User: The target is a bacterial DUF1643 domain-containing protein, possibly just one domain of it: MKSSAIFSEDRQYRYLLEREWDSTRPNVLFICMNPSIANETENDPTATRCINFAKSWGFGSLSMMNLYAYIDTYQKNMWNDDVDPVGVDNDIKIIEVAKKSDKVVVAWGNNVFHHRAKELFNKLSKENIELWCFKINKSGMPAHPLYQKGDTVLIKYEIT

The starting design is a 64-residue minibinder: FKELTPRQAEIAFAVGLDFIENNLLDQDSFEEEAMSRGVEENQLAFALGEFSAAWTEYARRQAQ

Predicted starting complex, target first:
Amino acid sequence: MKSSAIFSEDRQYRYLLEREWDSTRPNVLFICMNPSIANETENDPTATRCINFAKSWGFGSLSMMNLYAYIDTYQKNMWNDDVDPVGVDNDIKIIEVAKKSDKVVVAWGNNVFHHRAKELFNKLSKENIELWCFKINKSGMPAHPLYQKGDTVLIKYEIT
Amino acid sequence: FKELTPRQAEIAFAVGLDFIENNLLDQDSFEEEAMSRGVEENQLAFALGEFSAAWTEYARRQAQ
């Protein structure tokens, strides 16, 4: 499996994680909540589940990005008033990758600021990027991969 | 957002592991159960890490 990642210079933000297992198959982009592991080769439970979903749907590679690019396994620091949880380059990089992806899945879960989620949704929509999700939670937010059964199929997503 | 106390983190982890073990994977249901056991609504933003840790523990048990 080919593996790579893009970090900020200080490595406090992970903007992109990539895994490839079959170069002849399409790519899927997942946009989740925030990264936990900071290195190029190690998978966390979210990445592991997303790889398995992508394989089951017939994809050959995964791009993983996040609504918040700040690396924080337990979210203990990213919500502090003096922290920018998004990262200055995050949205630009998300748009670049989404335009090249064969399918874009949003999956950041309930516990995000709705204005931030809506901000990114509007930018993607403005670029005519079709969005998919596992499930729309009661909050109107797309379900996070950690909370999804392995046999889930994707549905179209619009923010409310 | 309000951080989890150590006891509340233990609750989120335990509920998460139970949900994973029993294939009850639904975020809204997990959050309702965690709140019924003393996690407050404004603390749920901190529960994702505990659920991720529960997946790691589940995987460790399956490797036995």
């Amino acid at each position: 499996m080919k593996s790579s990642a893009i970090f900020s210079e200080d490595r406090q933000y992970r903007y992109l994680l990539e895994r490839e297992w079959d170069s002849t198959r399409p790519n899927v982009l997942f946009i989740c909540m925030n990264p936990s592991i900071a290195n190029e080769t190690e998978n966390d439970p979210t990445a592991t589940r997303c790889i398995n979903f992508a394989k089951s749907w017939g994809f050959g590679s995964l791009s993983m990005m996040n609504l918040y690019a700040y690396i924080d396994t337990y979210q203990k620091n990213m919500w502090n008033d003096d922290v920018d949880p998004v990262g200055v380059d995050n949205d630009i990089k998300i748009i670049e990758v989404a335009k090249k992806s064969d399918k874009v899945v949003v999956a950041w879960g309930n516990n995000v600021f709705h204005h931030r989620a809506k901000e990114l949704f509007n930018k993607l929509s403005k670029e005519n990027i079709e969005l998919w999700c596992f499930k729309i939670n009661k909050s109107g937010m797309p379900a996070h991969p950690l909370y999804q059964k392995g046999d889930t199929v994707l549905i179209k997503y619009e923010i409310t | 957002f309000k951080e989890l106390t150590p006891r509340q983190a233990e609750i989120a982890f335990a509920v998460g592991l139970d949900f994973i073990e029993n294939n009850l994977l639904d975020q809204d249901s997990f959050e309702e159960e965690a709140m019924s056991r003393g996690v407050e609504e404004n603390q749920l933003a901190f529960a994702l890490g505990e659920f991720s840790a529960a997946w790691t523990e589940y995987a460790r048990r399956q490797a036995q």

Where do they meet?

Advisor: Mostly on the target's loops. The binder's helix 2 and the loop before it face target N110, N111, K135 to K138, and Y147 to K149. Its helix 3 touches target Y74 to W79, L146, Y147 and the helical residues P45 and R49, while its N-terminus rests by target W79. All the structures and binding changes here are computed predictions, not experimental observations.

User: If Q27E were made in the binder, would predicted binding suffer?

Advisor: Yes, severely. Q27, in helix 2, lies against target N110 and Y147 and hydrogen-bonds to N137 and the N110 backbone. With glutamate, the binder has no reliable placement. Glutamate has nearly the same shape but is charged and lacks the amide's hydrogen-bond donor, which suggests that this spot needs a neutral donor. The starting design remains the current lead.

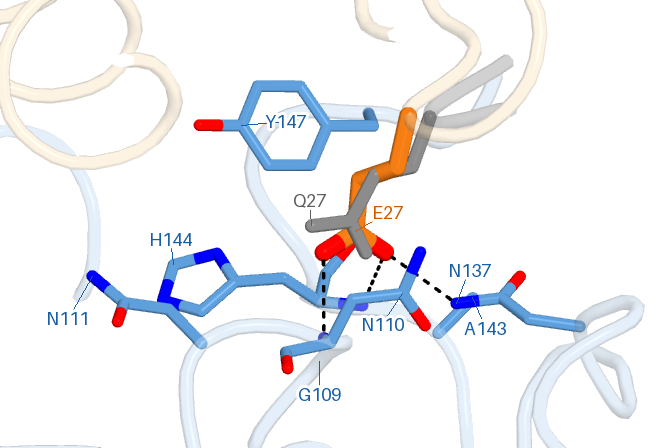
Q27E is shown with the old side chain in gray, the new one in orange and target residues, including N110, N137 and Y147, in blue. Throughout, dashed lines are the polar contacts of just the one model drawn; the description keeps to bonds found in a majority of the models.

User: Is the N23Q variant predicted to bind worse than the current lead?

Advisor: No, it is predicted to be about equivalent, and it is not kept. N23, in the loop before helix 2, leans on target K149, which the longer glutamine only grazes. The backbone hydrogen bond between binder D26 and target Y147 also goes, so neither contact seems essential.

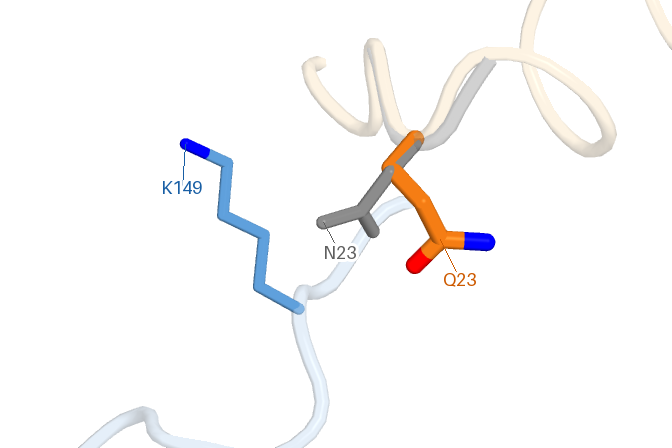
N23Q is shown beside target K149.

User: If W55F went into the binder, would the modelled complex be more or less stable?

Advisor: Far less stable, by the prediction. W55, in helix 3, nestles against target P45, R49 and L146 and hydrogen-bonds to the L146 backbone. The variant finds no convincing position on the target. Phenylalanine is aromatic but smaller and has no ring NH, so the loss of reach, of the donor, or of both may be responsible.

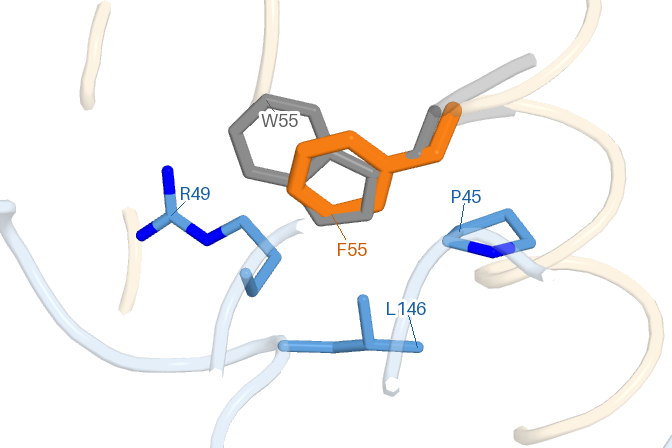
W55F is shown with target P45, R49 and L146.

User: Is D28Y predicted to strengthen or weaken binding?

Advisor: It is predicted to weaken it greatly. D28, in helix 2, touches target N137 and K138 and hydrogen-bonds to N110 and the K138 backbone. With tyrosine, the arrangement of the complex is uncertain. A small acid plausibly suits this patch of amides and lysines better than a bulky ring.

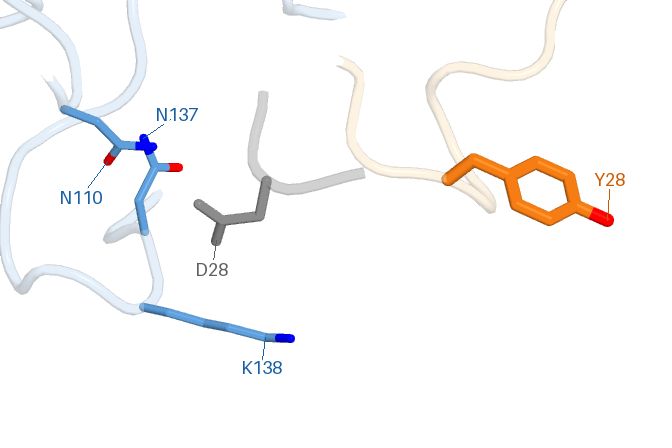
D28Y is overlaid on the earlier design's pose, with target N110, N137 and K138.

User: Is the A45Y variant expected to be a stronger or weaker binder than the current lead?

Advisor: It is expected to be weaker. Binder A45, in helix 3, only brushes target M33, Q75, W79 and N111. Tyrosine presses against target M33, M78 and W79 and hydrogen-bonds to N34 and D72. However, binder F1 leaves target F113, and binder D26 and Q27 lose their hydrogen bonds to the target backbone. The ring may gain its own contacts by shifting the rest of the binder.

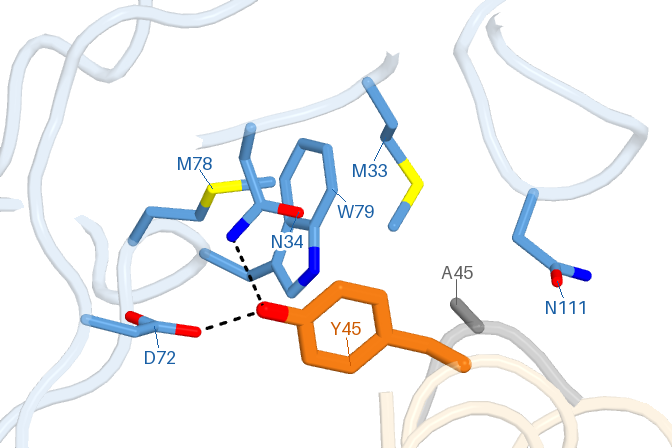
A45Y is shown among target M33, N34, D72, M78 and W79.

User: Does L25V make the binder stick better in the predictions?

Advisor: No, it makes predicted binding worse. L25, in the loop before helix 2, lies along target Y147, Q148 and K149, and so does valine. Binder A45 gains contact with target N111, while binder D26 loses its backbone bond to target Y147. N23Q loses that bond without penalty, so the contacts do not fully explain this decline.

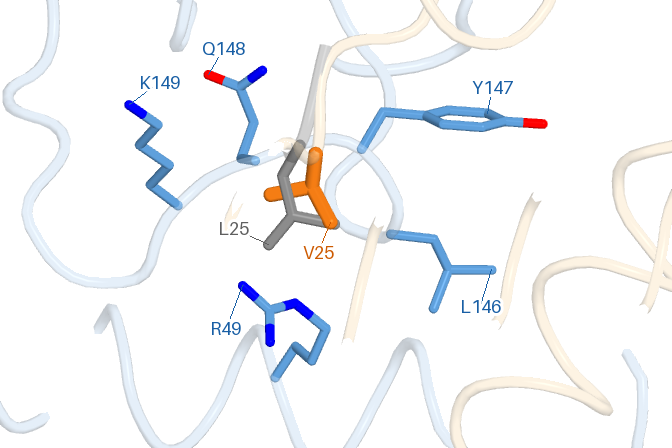
L25V is shown with target R49 and L146 to K149.

User: If F30L were made, would modelled binding suffer?

Advisor: Yes, it is predicted to suffer. F30, in helix 2, rests on target Y147. Leucine still reaches it, but binder E31 no longer packs against target N110, binder Q27 loses its bond to that residue's backbone, and the backbone of binder L44 loses its bond to target N111. The flat ring may help seat the helices so that these polar contacts can form.

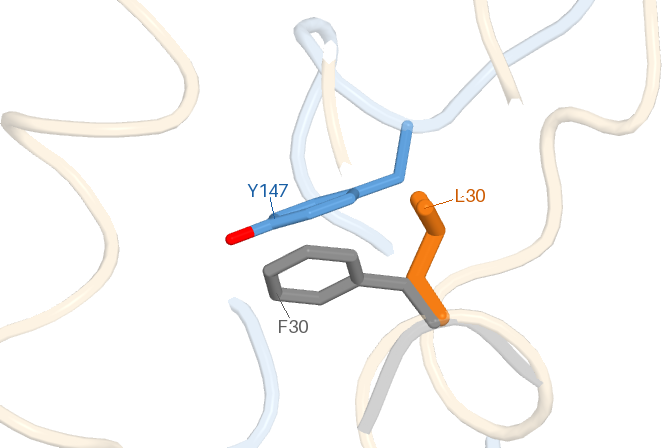
F30L is shown next to target Y147.

User: Is the D28F variant computed to be worse at binding than the current lead?

Advisor: Yes, it is computed to be far worse. Where aspartate engages target N110, N137 and K138, phenylalanine makes no lasting contact. Its binder neighbours D26 and Q27 lose their hydrogen bonds to the target too. Together with D28Y, this suggests that a large aromatic here disrupts a whole polar network.

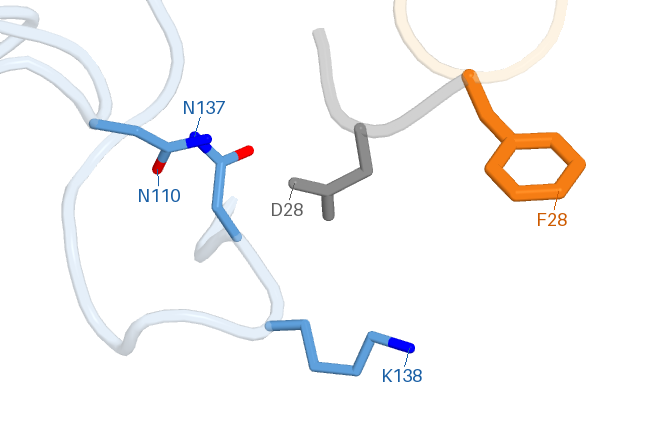
D28F is shown with target N110, N137 and K138.

User: With L25A in the binder, would the predicted complex be more or less stable?

Advisor: It is predicted to be less stable. Alanine keeps leucine's contact with target Y147 but falls short of Q148 and K149. Since valine also does worse, leucine's length probably helps it cover this target loop.

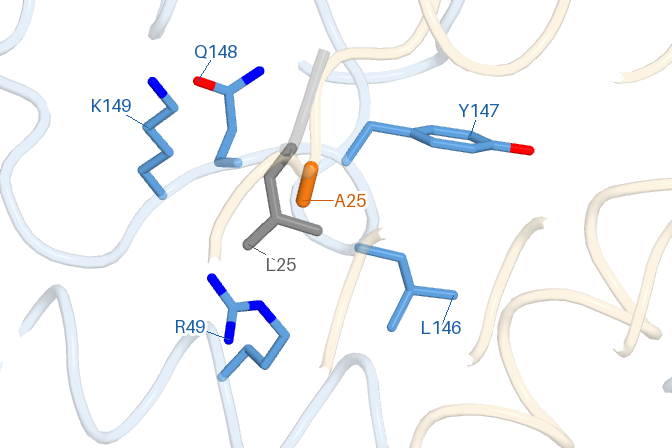
L25A is shown with target R49 and L146 to K149.

User: Is G49L predicted to strengthen or weaken binding?

Advisor: It is predicted to weaken it. The backbone of binder G49, in helix 3, hydrogen-bonds to target Q75. Leucine instead lies against target Y74 and Q75, and binder A45 picks up a backbone bond to target Q75 and contact with N111. Meanwhile, binder Q27 and L44 lose hydrogen bonds to target N110 and N111, respectively, and binder F46 leaves target K76. Having no side chain may let glycine bring the helix in at a better angle.

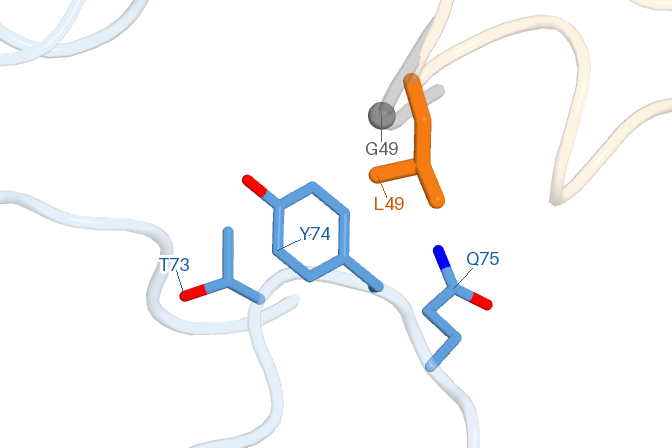
G49L is shown with target T73, Y74 and Q75.

User: Is the W55D variant modelled as a stronger or weaker binder than the current lead?

Advisor: It is modelled as much weaker, with no dependable binding geometry. A short acid is unlikely to replace tryptophan's broad contact with target P45, R49 and L146, and it cannot donate a hydrogen bond to the L146 backbone. Any attraction to target R49 appears insufficient to compensate.

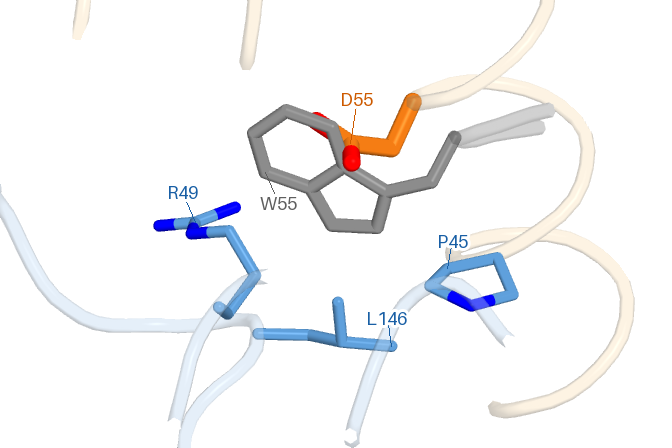
W55D is shown with target P45, R49 and L146.

User: Does D26P improve the binder's predicted hold on the target?

Advisor: No, predicted binding gets far worse. D26, just before helix 2, forms a salt bridge with target K135 and a backbone-to-backbone hydrogen bond with Y147. Proline hardly meets either. Binder Q27 also loses its bond to the target N110 backbone, and binder F46 leaves target Q75 and K76. Proline removes the charge and the backbone NH and constrains the loop, any of which could contribute.

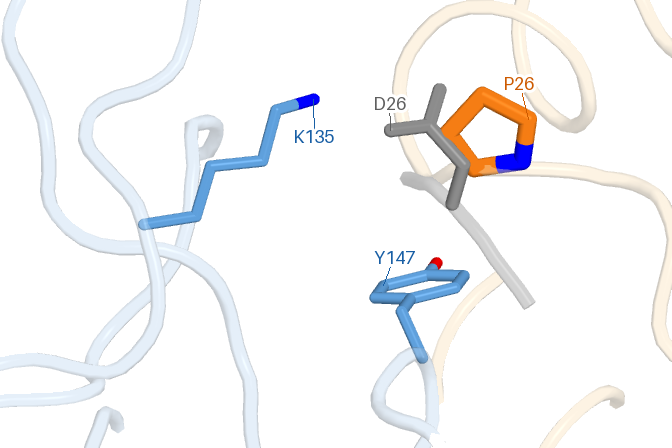
D26P is shown with target K135 and Y147.

User: If A45F were made, would binding be expected to suffer?

Advisor: Yes, it is expected to suffer badly. Alanine sits lightly by target M33, Q75, W79 and N111, whereas phenylalanine leaves the binder without a well-defined placement. Both aromatics probably crowd this spot, and tyrosine's hydrogen bonds may explain its smaller penalty.

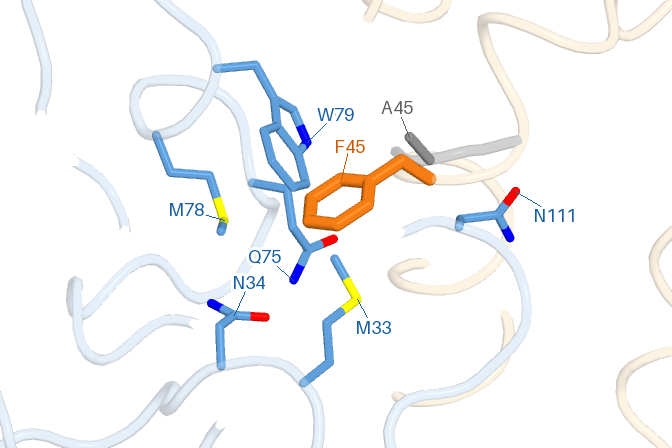
A45F is overlaid on the earlier design's pose, with target M33, Q75, M78, W79 and N111.

User: Is the F51M variant predicted to bind worse than the current lead?

Advisor: No, it is predicted to bind better, and it becomes the current lead. F51, in helix 3, sits against target L146 and Y147, and methionine keeps the same partners. Binder L44 loses its backbone bond to target N111 and binder F46 leaves target K76, so the contacts do not explain the gain. A flexible hydrophobic chain may simply fit here more comfortably than a rigid ring.

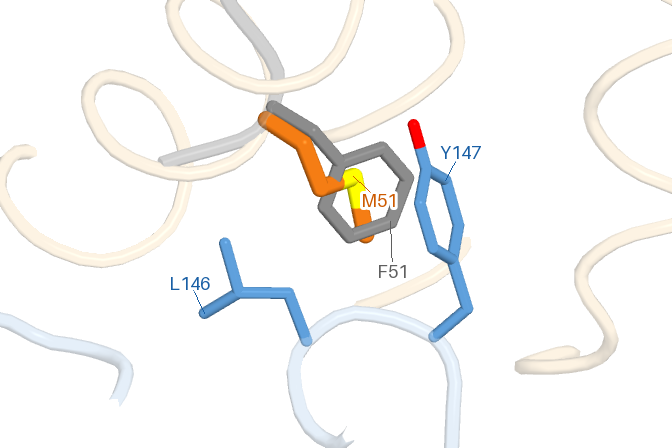
F51M is shown with target L146 and Y147.

User: If F1P were added, would the modelled complex be more or less stable?

Advisor: More stable, by the prediction, so the current lead now carries F1P as well as F51M. The N-terminal F1 touches target W79 and F113, while proline keeps only W79. Binder N23 gains contact with target K149, and binder Q27 gains a hydrogen bond to the target H144 backbone. Binder G49 loses its bond to target Q75, and binder E50 leaves target Y74. Proline rings often stack well on tryptophan, though the benefit could also come from the wider resettling.

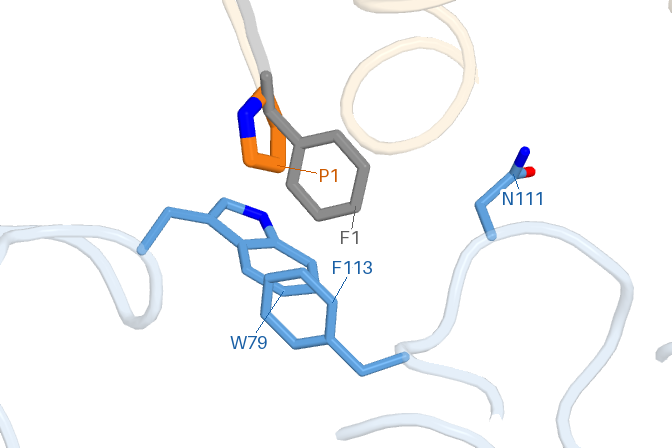
F1P is shown with target W79, N111 and F113.

User: Is F46T predicted to strengthen or weaken the current lead's binding?

Advisor: It is predicted to weaken it, so the mutation is dropped. In the current lead, F46 of helix 3 lies against target N77 and W79, but threonine holds no consistent contact. Binder A45 gains contact with target N111, yet binder N23 leaves target K149, binder Q27 loses its bond to target H144, and binder D28 loses a salt bridge with target K135. Threonine is probably too small and polar to replace the ring.

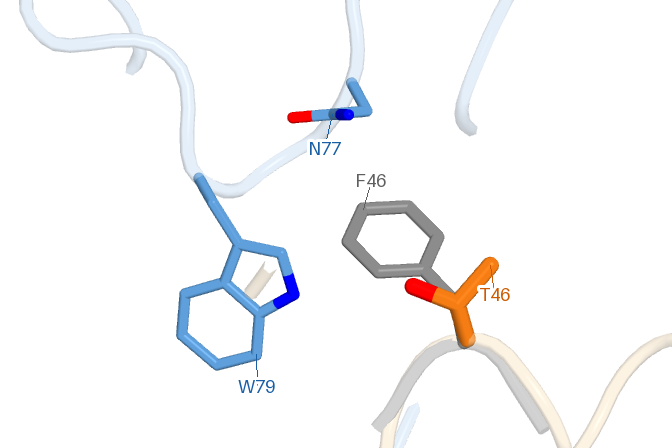
F46T is shown with target N77 and W79.

User: Which design comes out best overall?

Advisor: The one carrying F1P and F51M, which has a confidently modelled interface and is predicted to bind far better than the start. Its sequence is: PKELTPRQAEIAFAVGLDFIENNLLDQDSFEEEAMSRGVEENQLAFALGEMSAAWTEYARRQAQ

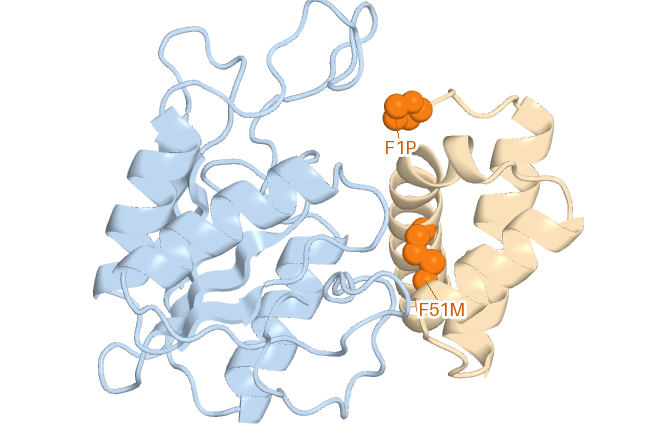
The whole final complex is shown with the target in pale blue, the binder in pale orange and the side chains changed by F1P and F51M as orange spheres.

User: What does this target want from a binder?

Advisor: The predictions favor a precise polar cluster beside a hydrophobic one. Binder D26 and D28 supply short acids near target K135 and K138, and binder Q27 supplies a neutral amide by target N110, N137 and H144. Around target L146 and Y147, they favor leucine at binder position 25, phenylalanine at 30, methionine at 51 and especially tryptophan at 55, with its large ring and hydrogen-bond donor. Binder L48 also packs there but is untested. At target W79, they favor proline at binder position 1 and phenylalanine at 46. Binder position 23 tolerates either asparagine or glutamine.

In the binder, the predictions argue against proline at 26, an acid at 27, aromatics at 28 and smaller side chains at 25, 30, 46 or 55. They also favor keeping A45 and G49 small, because bulkier residues there lower predicted binding even when they add contacts of their own.